Target, the bacterial copper resistance protein CopC: MTAIAVTLITIPRVASAHAVLMRSLPAANSTVHGPDVPVTIQFNSRVDSARSTLLLSMPGGEAKPLVLEKQTAPDTLTTHATQLTPGKYAIRWQVLATDGHITRGQISFAVQ

Starting binder, a 112-residue nanobody: EVQLVESGGGLVQAGGSLRLSCVASGITISSNVMAWYRQPPGNERDWVATIDGTKPSYADSVKGRFTVSRDNAKNTLYLQMNSLEPEDTATYYCWDFNHNIWGQGTLVTVSS

A model of the two together, with the target as the first chain:
Amino acid sequence: MTAIAVTLITIPRVASAHAVLMRSLPAANSTVHGPDVPVTIQFNSRVDSARSTLLLSMPGGEAKPLVLEKQTAPDTLTTHATQLTPGKYAIRWQVLATDGHITRGQISFAVQ
Amino acid sequence: EVQLVESGGGLVQAGGSLRLSCVASGITISSNVMAWYRQPPGNERDWVATIDGTKPSYADSVKGRFTVSRDNAKNTLYLQMNSLEPEDTATYYCWDFNHNIWGQGTLVTVSS
Repeated sequence: MTAIAVTLITIPRVASAHAVLMRSLPAANSTVHGPDVPVTIQFNSRVDSARSTLLLSMPGGEAKPLVLEKQTAPDTLTTHATQLTPGKYAIRWQVLATDGHITRGQISFAVQ
Repeated sequence: EVQLVESGGGLVQAGGSLRLSCVASGITISSNVMAWYRQPPGNERDWVATIDGTKPSYADSVKGRFTVSRDNAKNTLYLQMNSLEPEDTATYYCWDFNHNIWGQGTLVTVSS
């Protein structure tokens, strides 16, 4: 009598198009050179730049929106942050995925 | 159920002052990133000011003339606009970054 243990690897059904951050430039917790920092944020699915927002949090506690460039890839948002002085920054992102779900996150980095 | 309602707009002479209010209902704004945007006639919506906690940020064109603040007890965001110029003529919008919600706007007209 042979007992077969079947291990089901259940891949979660990602039926929803929730946006998950896949990669960023600047990379999380990295240090980059200013004063002009190119920003690229790539997700696992399509995002709508017209319905998405990036806020730059600055060392003094100010927060200002970053102007998104015209999308060249449907899963990617691009912009640049200019006139950055040395210090700790964060990009606070909010995107609308194709399923209508809003997803938020943060990318911390430093400028030297 | 959730809304932002701006008020306080109107016609004012150049050099004058106005205070805009944005009353939030259905959400609490006390710890949110809140902003003011404006849309001049025939133009795109422009960032004016942001408040994150108690820390304001301003577009260069309004710095020193406009002050953003909030009253957490009244769940209200304010924009004090001083030394108004004809170029400040626009519909002013309140925006909640955390919920991605816009008000319907209040018109400010600055005559020369």

The site lay mostly on strands of CopC, taking in T53, L55, the stretch from G61 to P65, R92 and Q94, with loop residues A50, L66 and V67 nearby. The nanobody met it with all three CDRs and with framework residues Y37 and W47, which rested against the target's P65. Numbering runs sequentially along each chain and follows no antibody scheme.

All structures, and all verdicts on whether binding rose or fell, were computed rather than measured. Each mutant carried one substitution in the binder and was compared with the reference, the best design up to that point.

## Mutant 1: D52F

The binder received D52F in CDR2, where the aspartate had formed a salt bridge with the target's R92. The predicted outcome for binding was a decline. The mutant could not be placed on CopC with confidence, probably because phenylalanine has no charge to pair with the arginine.

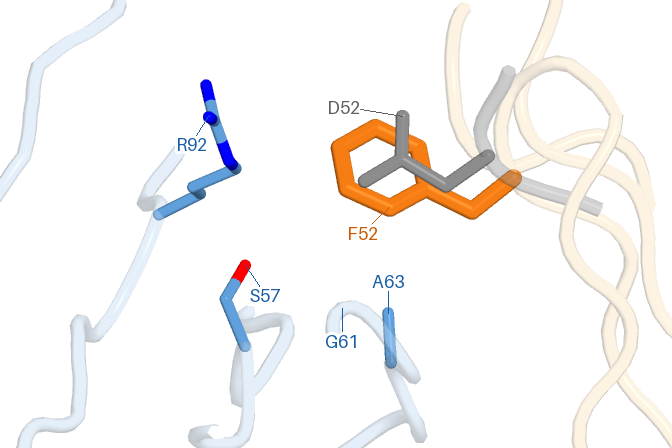
D52F near target S57, G61, A63 and R92, with the old side chain gray, the new one orange and target residues blue. Each close-up shows one of several predicted models, with close polar atoms joined by dashes; the discussion ignores those that don't recur across predictions.

## Mutant 2: D52W

D52W put a larger ring in place of the same partner of target R92. It was predicted to be detrimental to binding, and no reliable pose emerged. Tryptophan can stack against arginine, but that possibility apparently did not make up for the missing charge.

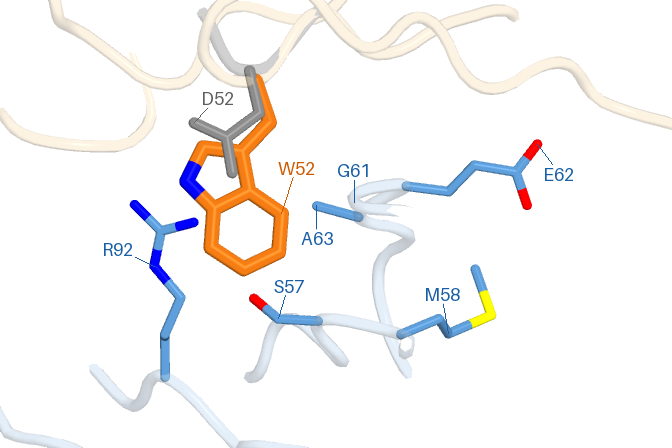
D52W laid onto the earlier design's pose, near target G61, E62, A63 and R92.

## Mutant 3: K55Q

K55Q replaced a CDR2 lysine that lay against the target's G61. Predicted affinity stood below that of the reference. The mutant's placement was uncertain, and the lysine's modest contact does not explain why.

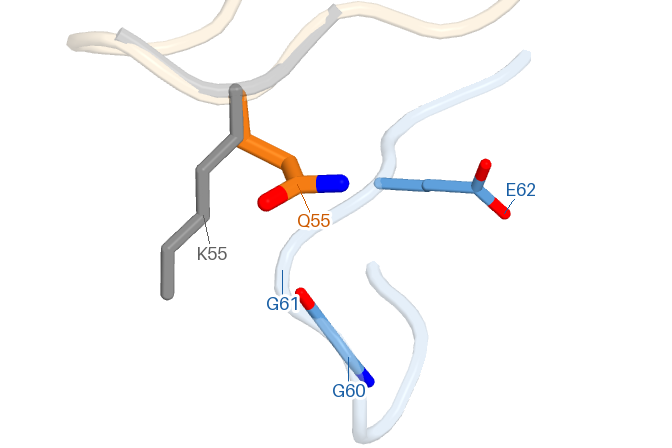
K55Q laid onto the earlier design's pose, near target G60, G61 and E62.

## Mutant 4: S57G

The next change was S57G, in CDR2. The binder's serine had touched target E62 and hydrogen-bonded to the backbone of target A63. The computed outcome was a decline in binding, with no dependable pose. Glycine removes the side chain and loosens the backbone, and either could have weakened the hold on this strand.

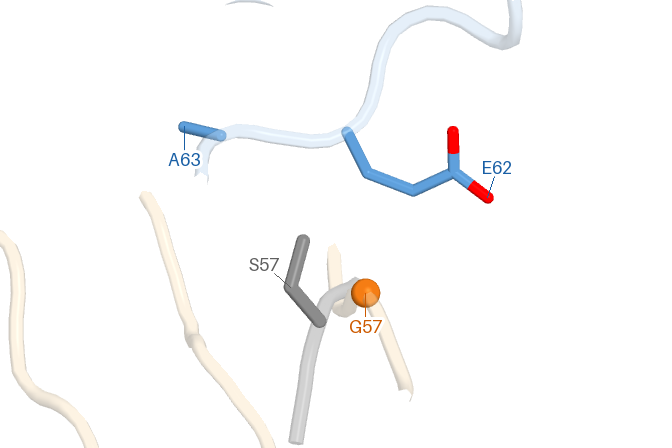
S57G beside target E62 and A63.

## Mutant 5: V33I

V33I added a carbon to the CDR1 valine that rested on the target's L55. The model rated it detrimental to binding and gave no trustworthy complex. Both side chains are hydrophobic and beta-branched, so the likeliest problem was a lack of room.

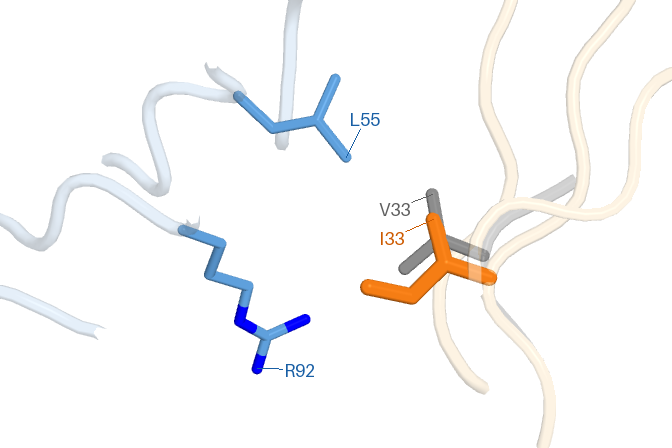
V33I near target L55 and R92.

## Mutant 6: S57N

S57N put an amide in place of the binder serine that met target E62 and the A63 backbone. Expected affinity stood below the reference's, and the pose was unresolved. Asparagine can still form hydrogen bonds, but it may have been too large so close to the target's main chain.

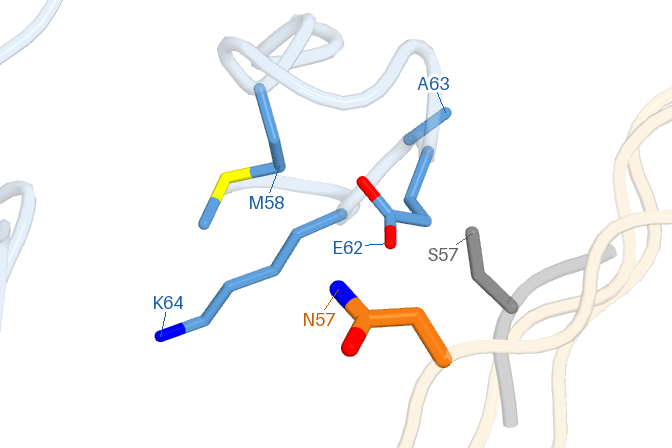
S57N near target M58, E62, A63 and K64.

## Mutant 7: N98E

CDR3 received N98E, at a residue whose backbone had hydrogen-bonded to the target's R104. The predicted result was weaker binding, and the mutant had no convincing placement. An acid near an arginine might seem attractive, but the old bond came from the main chain and promised no side-chain pairing. The contacts leave the loss unexplained.

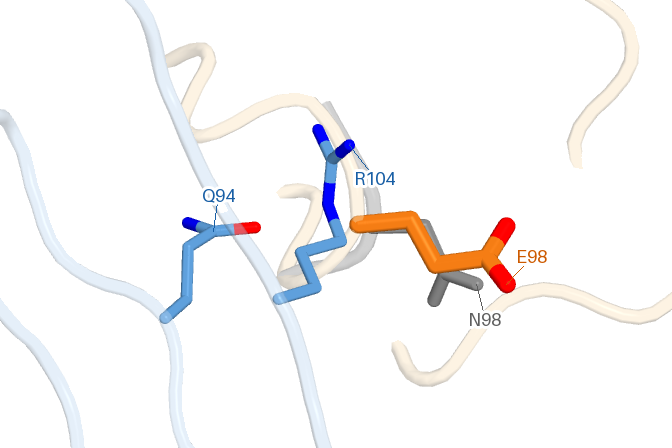
N98E laid onto the earlier design's pose, near target Q94 and R104.

## Mutant 8: S57M

S57M swapped the binder serine beside target E62 and A63 for a long, nonpolar residue. It was predicted to be strongly detrimental to binding, and no credible pose was found. Together with the glycine and asparagine results, this suggested a need for both serine's small size and its hydroxyl.

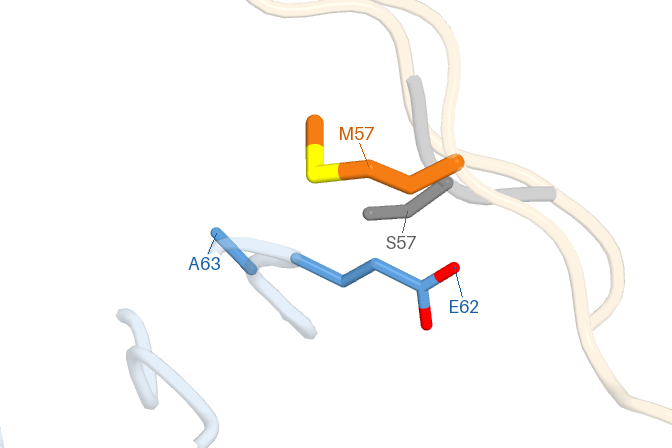
S57M beside target E62 and A63.

## Mutant 9: D52E

D52E lengthened by one methylene the binder acid that paired with target R92. Predicted affinity stood above that of the reference, and this mutant became the new reference.

E52 kept the salt bridge while the pose shifted. Binder Y37 gained a hydrogen bond to the backbone of target P65, binder W47 reached target M58, and binder T50 settled against target P65. Binder K55 left target G61. Unlike the aromatic residues, glutamate preserved the charge, and its reach probably let the nanobody sit better along the strand.

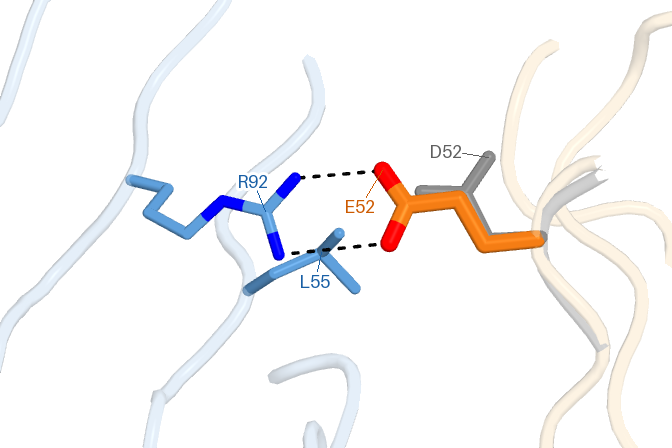
D52E near target L55 and R92, with the old binder laid onto the new pose.

## Mutant 10: P56L

P56L was made on the D52E background, at a CDR2 proline that only grazed target E62. The modelled outcome for binding was a decline. Leucine was just as marginal a contact, although binder W102 gained one with target V67. The contacts do not account for the drop, but proline's rigidity may have helped to shape CDR2.

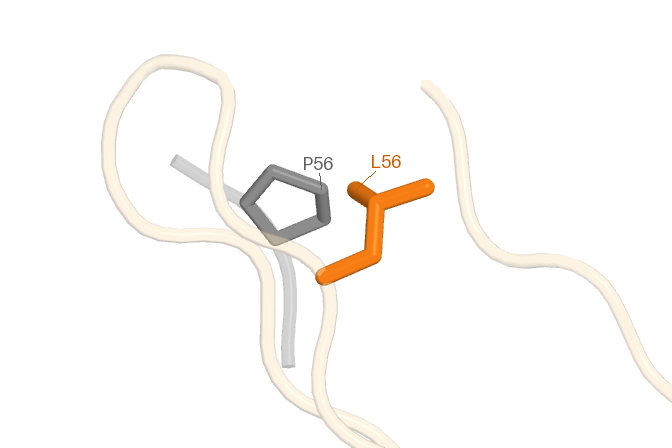
P56L, with no target residue close enough to be drawn.

## Mutant 11: S57N

S57N was tried again, now alongside E52. In this reference the binder's serine lay against target E62 and A63, hydrogen-bonding to E62 and to the A63 backbone. The substitution was predicted to be highly detrimental to binding, and the complex could not be modelled reliably. The serine's closer involvement in the shifted pose may explain why the penalty was larger this time.

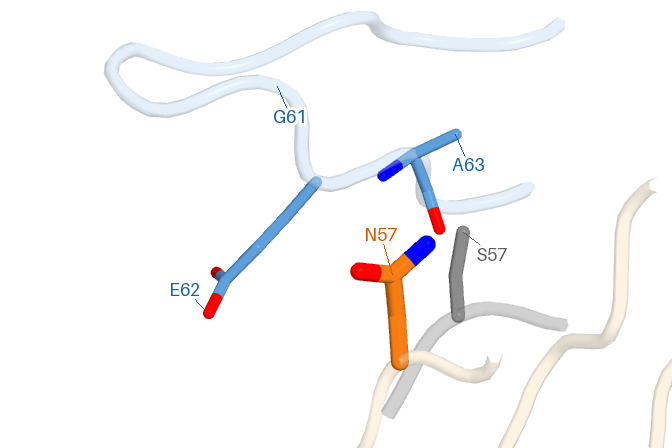
S57N near target G61, E62 and A63.

## Mutant 12: H99G

H99G removed a CDR3 side chain that scarcely reached target A50. Computed affinity stood below that of the reference. Glycine also only brushed A50, but binder W95 lost its contact with target V67, and binder F97 parted from target P65. A more flexible CDR3 may have held these neighbors less well.

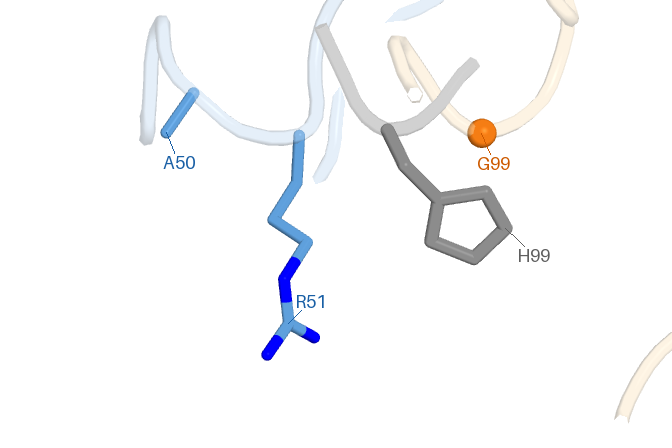
H99G near target A50 and R51.

## Mutant 13: F97W

The binder received F97W in CDR3, where the phenylalanine had covered target T53, L54, L55 and P65. The predicted outcome for binding was a decline.

The tryptophan hydrogen-bonded to target T53 and lay against L55, R92, Q94 and R104. The pose shifted, restoring the starting contacts of binder K55, W95 and N98. However, binder Y37 and T50 lost their hydrogen bonds to the target backbone at P65 and A63, and binder W47 left target M58. The larger ring seemed to win its own contacts at the expense of the grip on the strand.

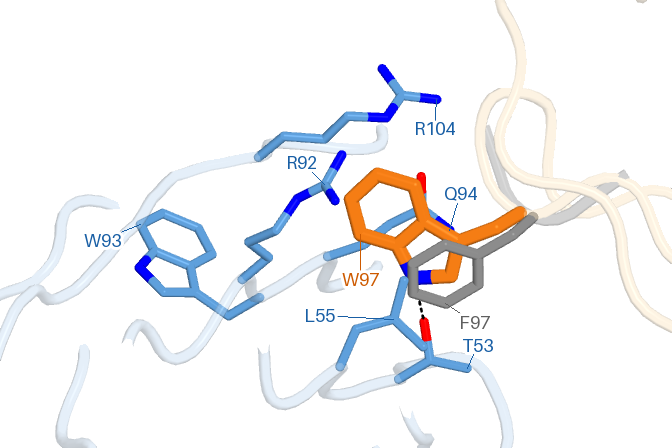
F97W near target T53, L55, R92, Q94 and R104, with the old binder laid onto the new pose.

## Mutant 14: N98R

N98R replaced a binder asparagine that, in this reference, made only glancing contact with target A50 and T53. It was expected to be detrimental to binding. The new residue's backbone hydrogen-bonded to target Q94 and binder W102 met target V67, but the arginine's charge came close to target R104. Repulsion may have contributed, although glutamate had also fared worse in the starting design, so charge alone is unlikely to explain this position.

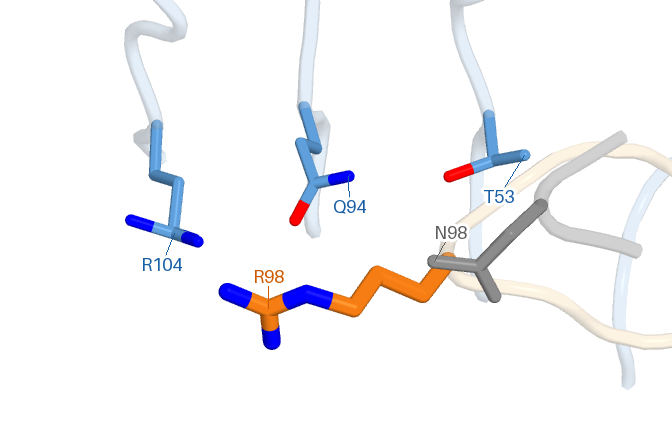
N98R near target T53, Q94 and R104.

## Mutant 15: F97V

F97V put a small, branched residue in place of the binder ring that covered target T53, L54, L55 and P65. Predicted affinity stood far above that of the reference, and the substitution was carried forward with D52E.

Valine touched only T53 and P65, but binder W95 gained a contact with target L66, binder N100 with target A50, and binder W102 with target V67. Read with the tryptophan result, this suggested that bulk at position 97 had kept the surrounding residues off the target's loops.

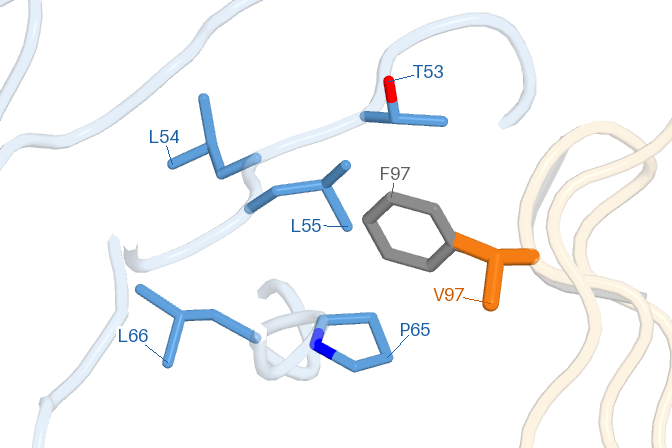
F97V near target T53, L54, L55, P65 and L66.

## Mutant 16: N100F

N100F was made in the CDR3 of the D52E and F97V reference, where the asparagine rested on target A50. The predicted outcome for binding was a decline. Phenylalanine kept that contact and extended to target R51 and S52. The contacts alone do not explain the loss, though these polar residues may have been poor partners for a hydrophobic ring.

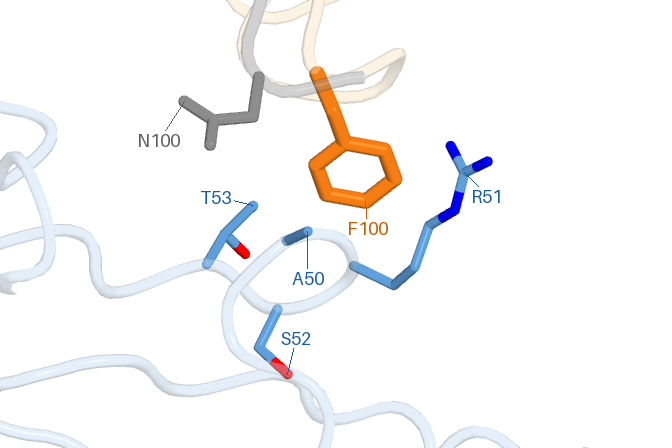
N100F near target A50, R51, S52 and T53.

## The final design and what CopC favors

The best design combined D52E and F97V. It had a confidently modelled interface and was predicted to bind far better than the starting nanobody.

Final binder: EVQLVESGGGLVQAGGSLRLSCVASGITISSNVMAWYRQPPGNERDWVATIEGTKPSYADSVKGRFTVSRDNAKNTLYLQMNSLEPEDTATYYCWDVNHNIWGQGTLVTVSS

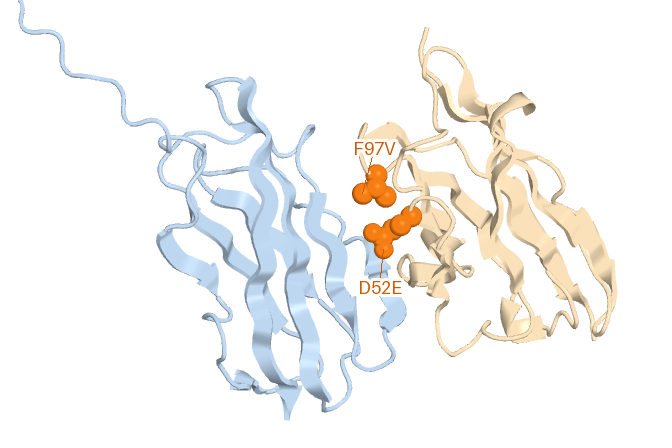
The final complex, with the target pale blue, the binder pale orange and the side chains that differ from the start as orange spheres.

The predictions favored a binder seated closely along the target's E62 to V67. Binder T50 and S57 hydrogen-bonded to the A63 backbone, and binder Y37 to the P65 backbone. Binder A35, W47, T50, W95 and V97 surrounded target P65, with the binder's Y37, W95 and W102 covering target V67, while binder K63 formed a salt bridge with target E62. Most of these binder residues were never varied, so their roles rest on the modelled structure alone.

Among the tested positions, the predictions favored an acid at binder position 52 to pair with target R92, with glutamate ahead of aspartate. They favored serine at 57 over every replacement tried, and a compact hydrophobic residue at 97, which appeared to let CDR3 and the adjoining framework reach the target's loops.

They disfavored aromatic residues at binder positions 52, 97 and 100, extra bulk at 33, either charge at 98, and the replacements tried for K55, P56 and H99. A side chain that touched more of CopC was not necessarily preferred, since both predicted gains came with new contacts elsewhere in the interface.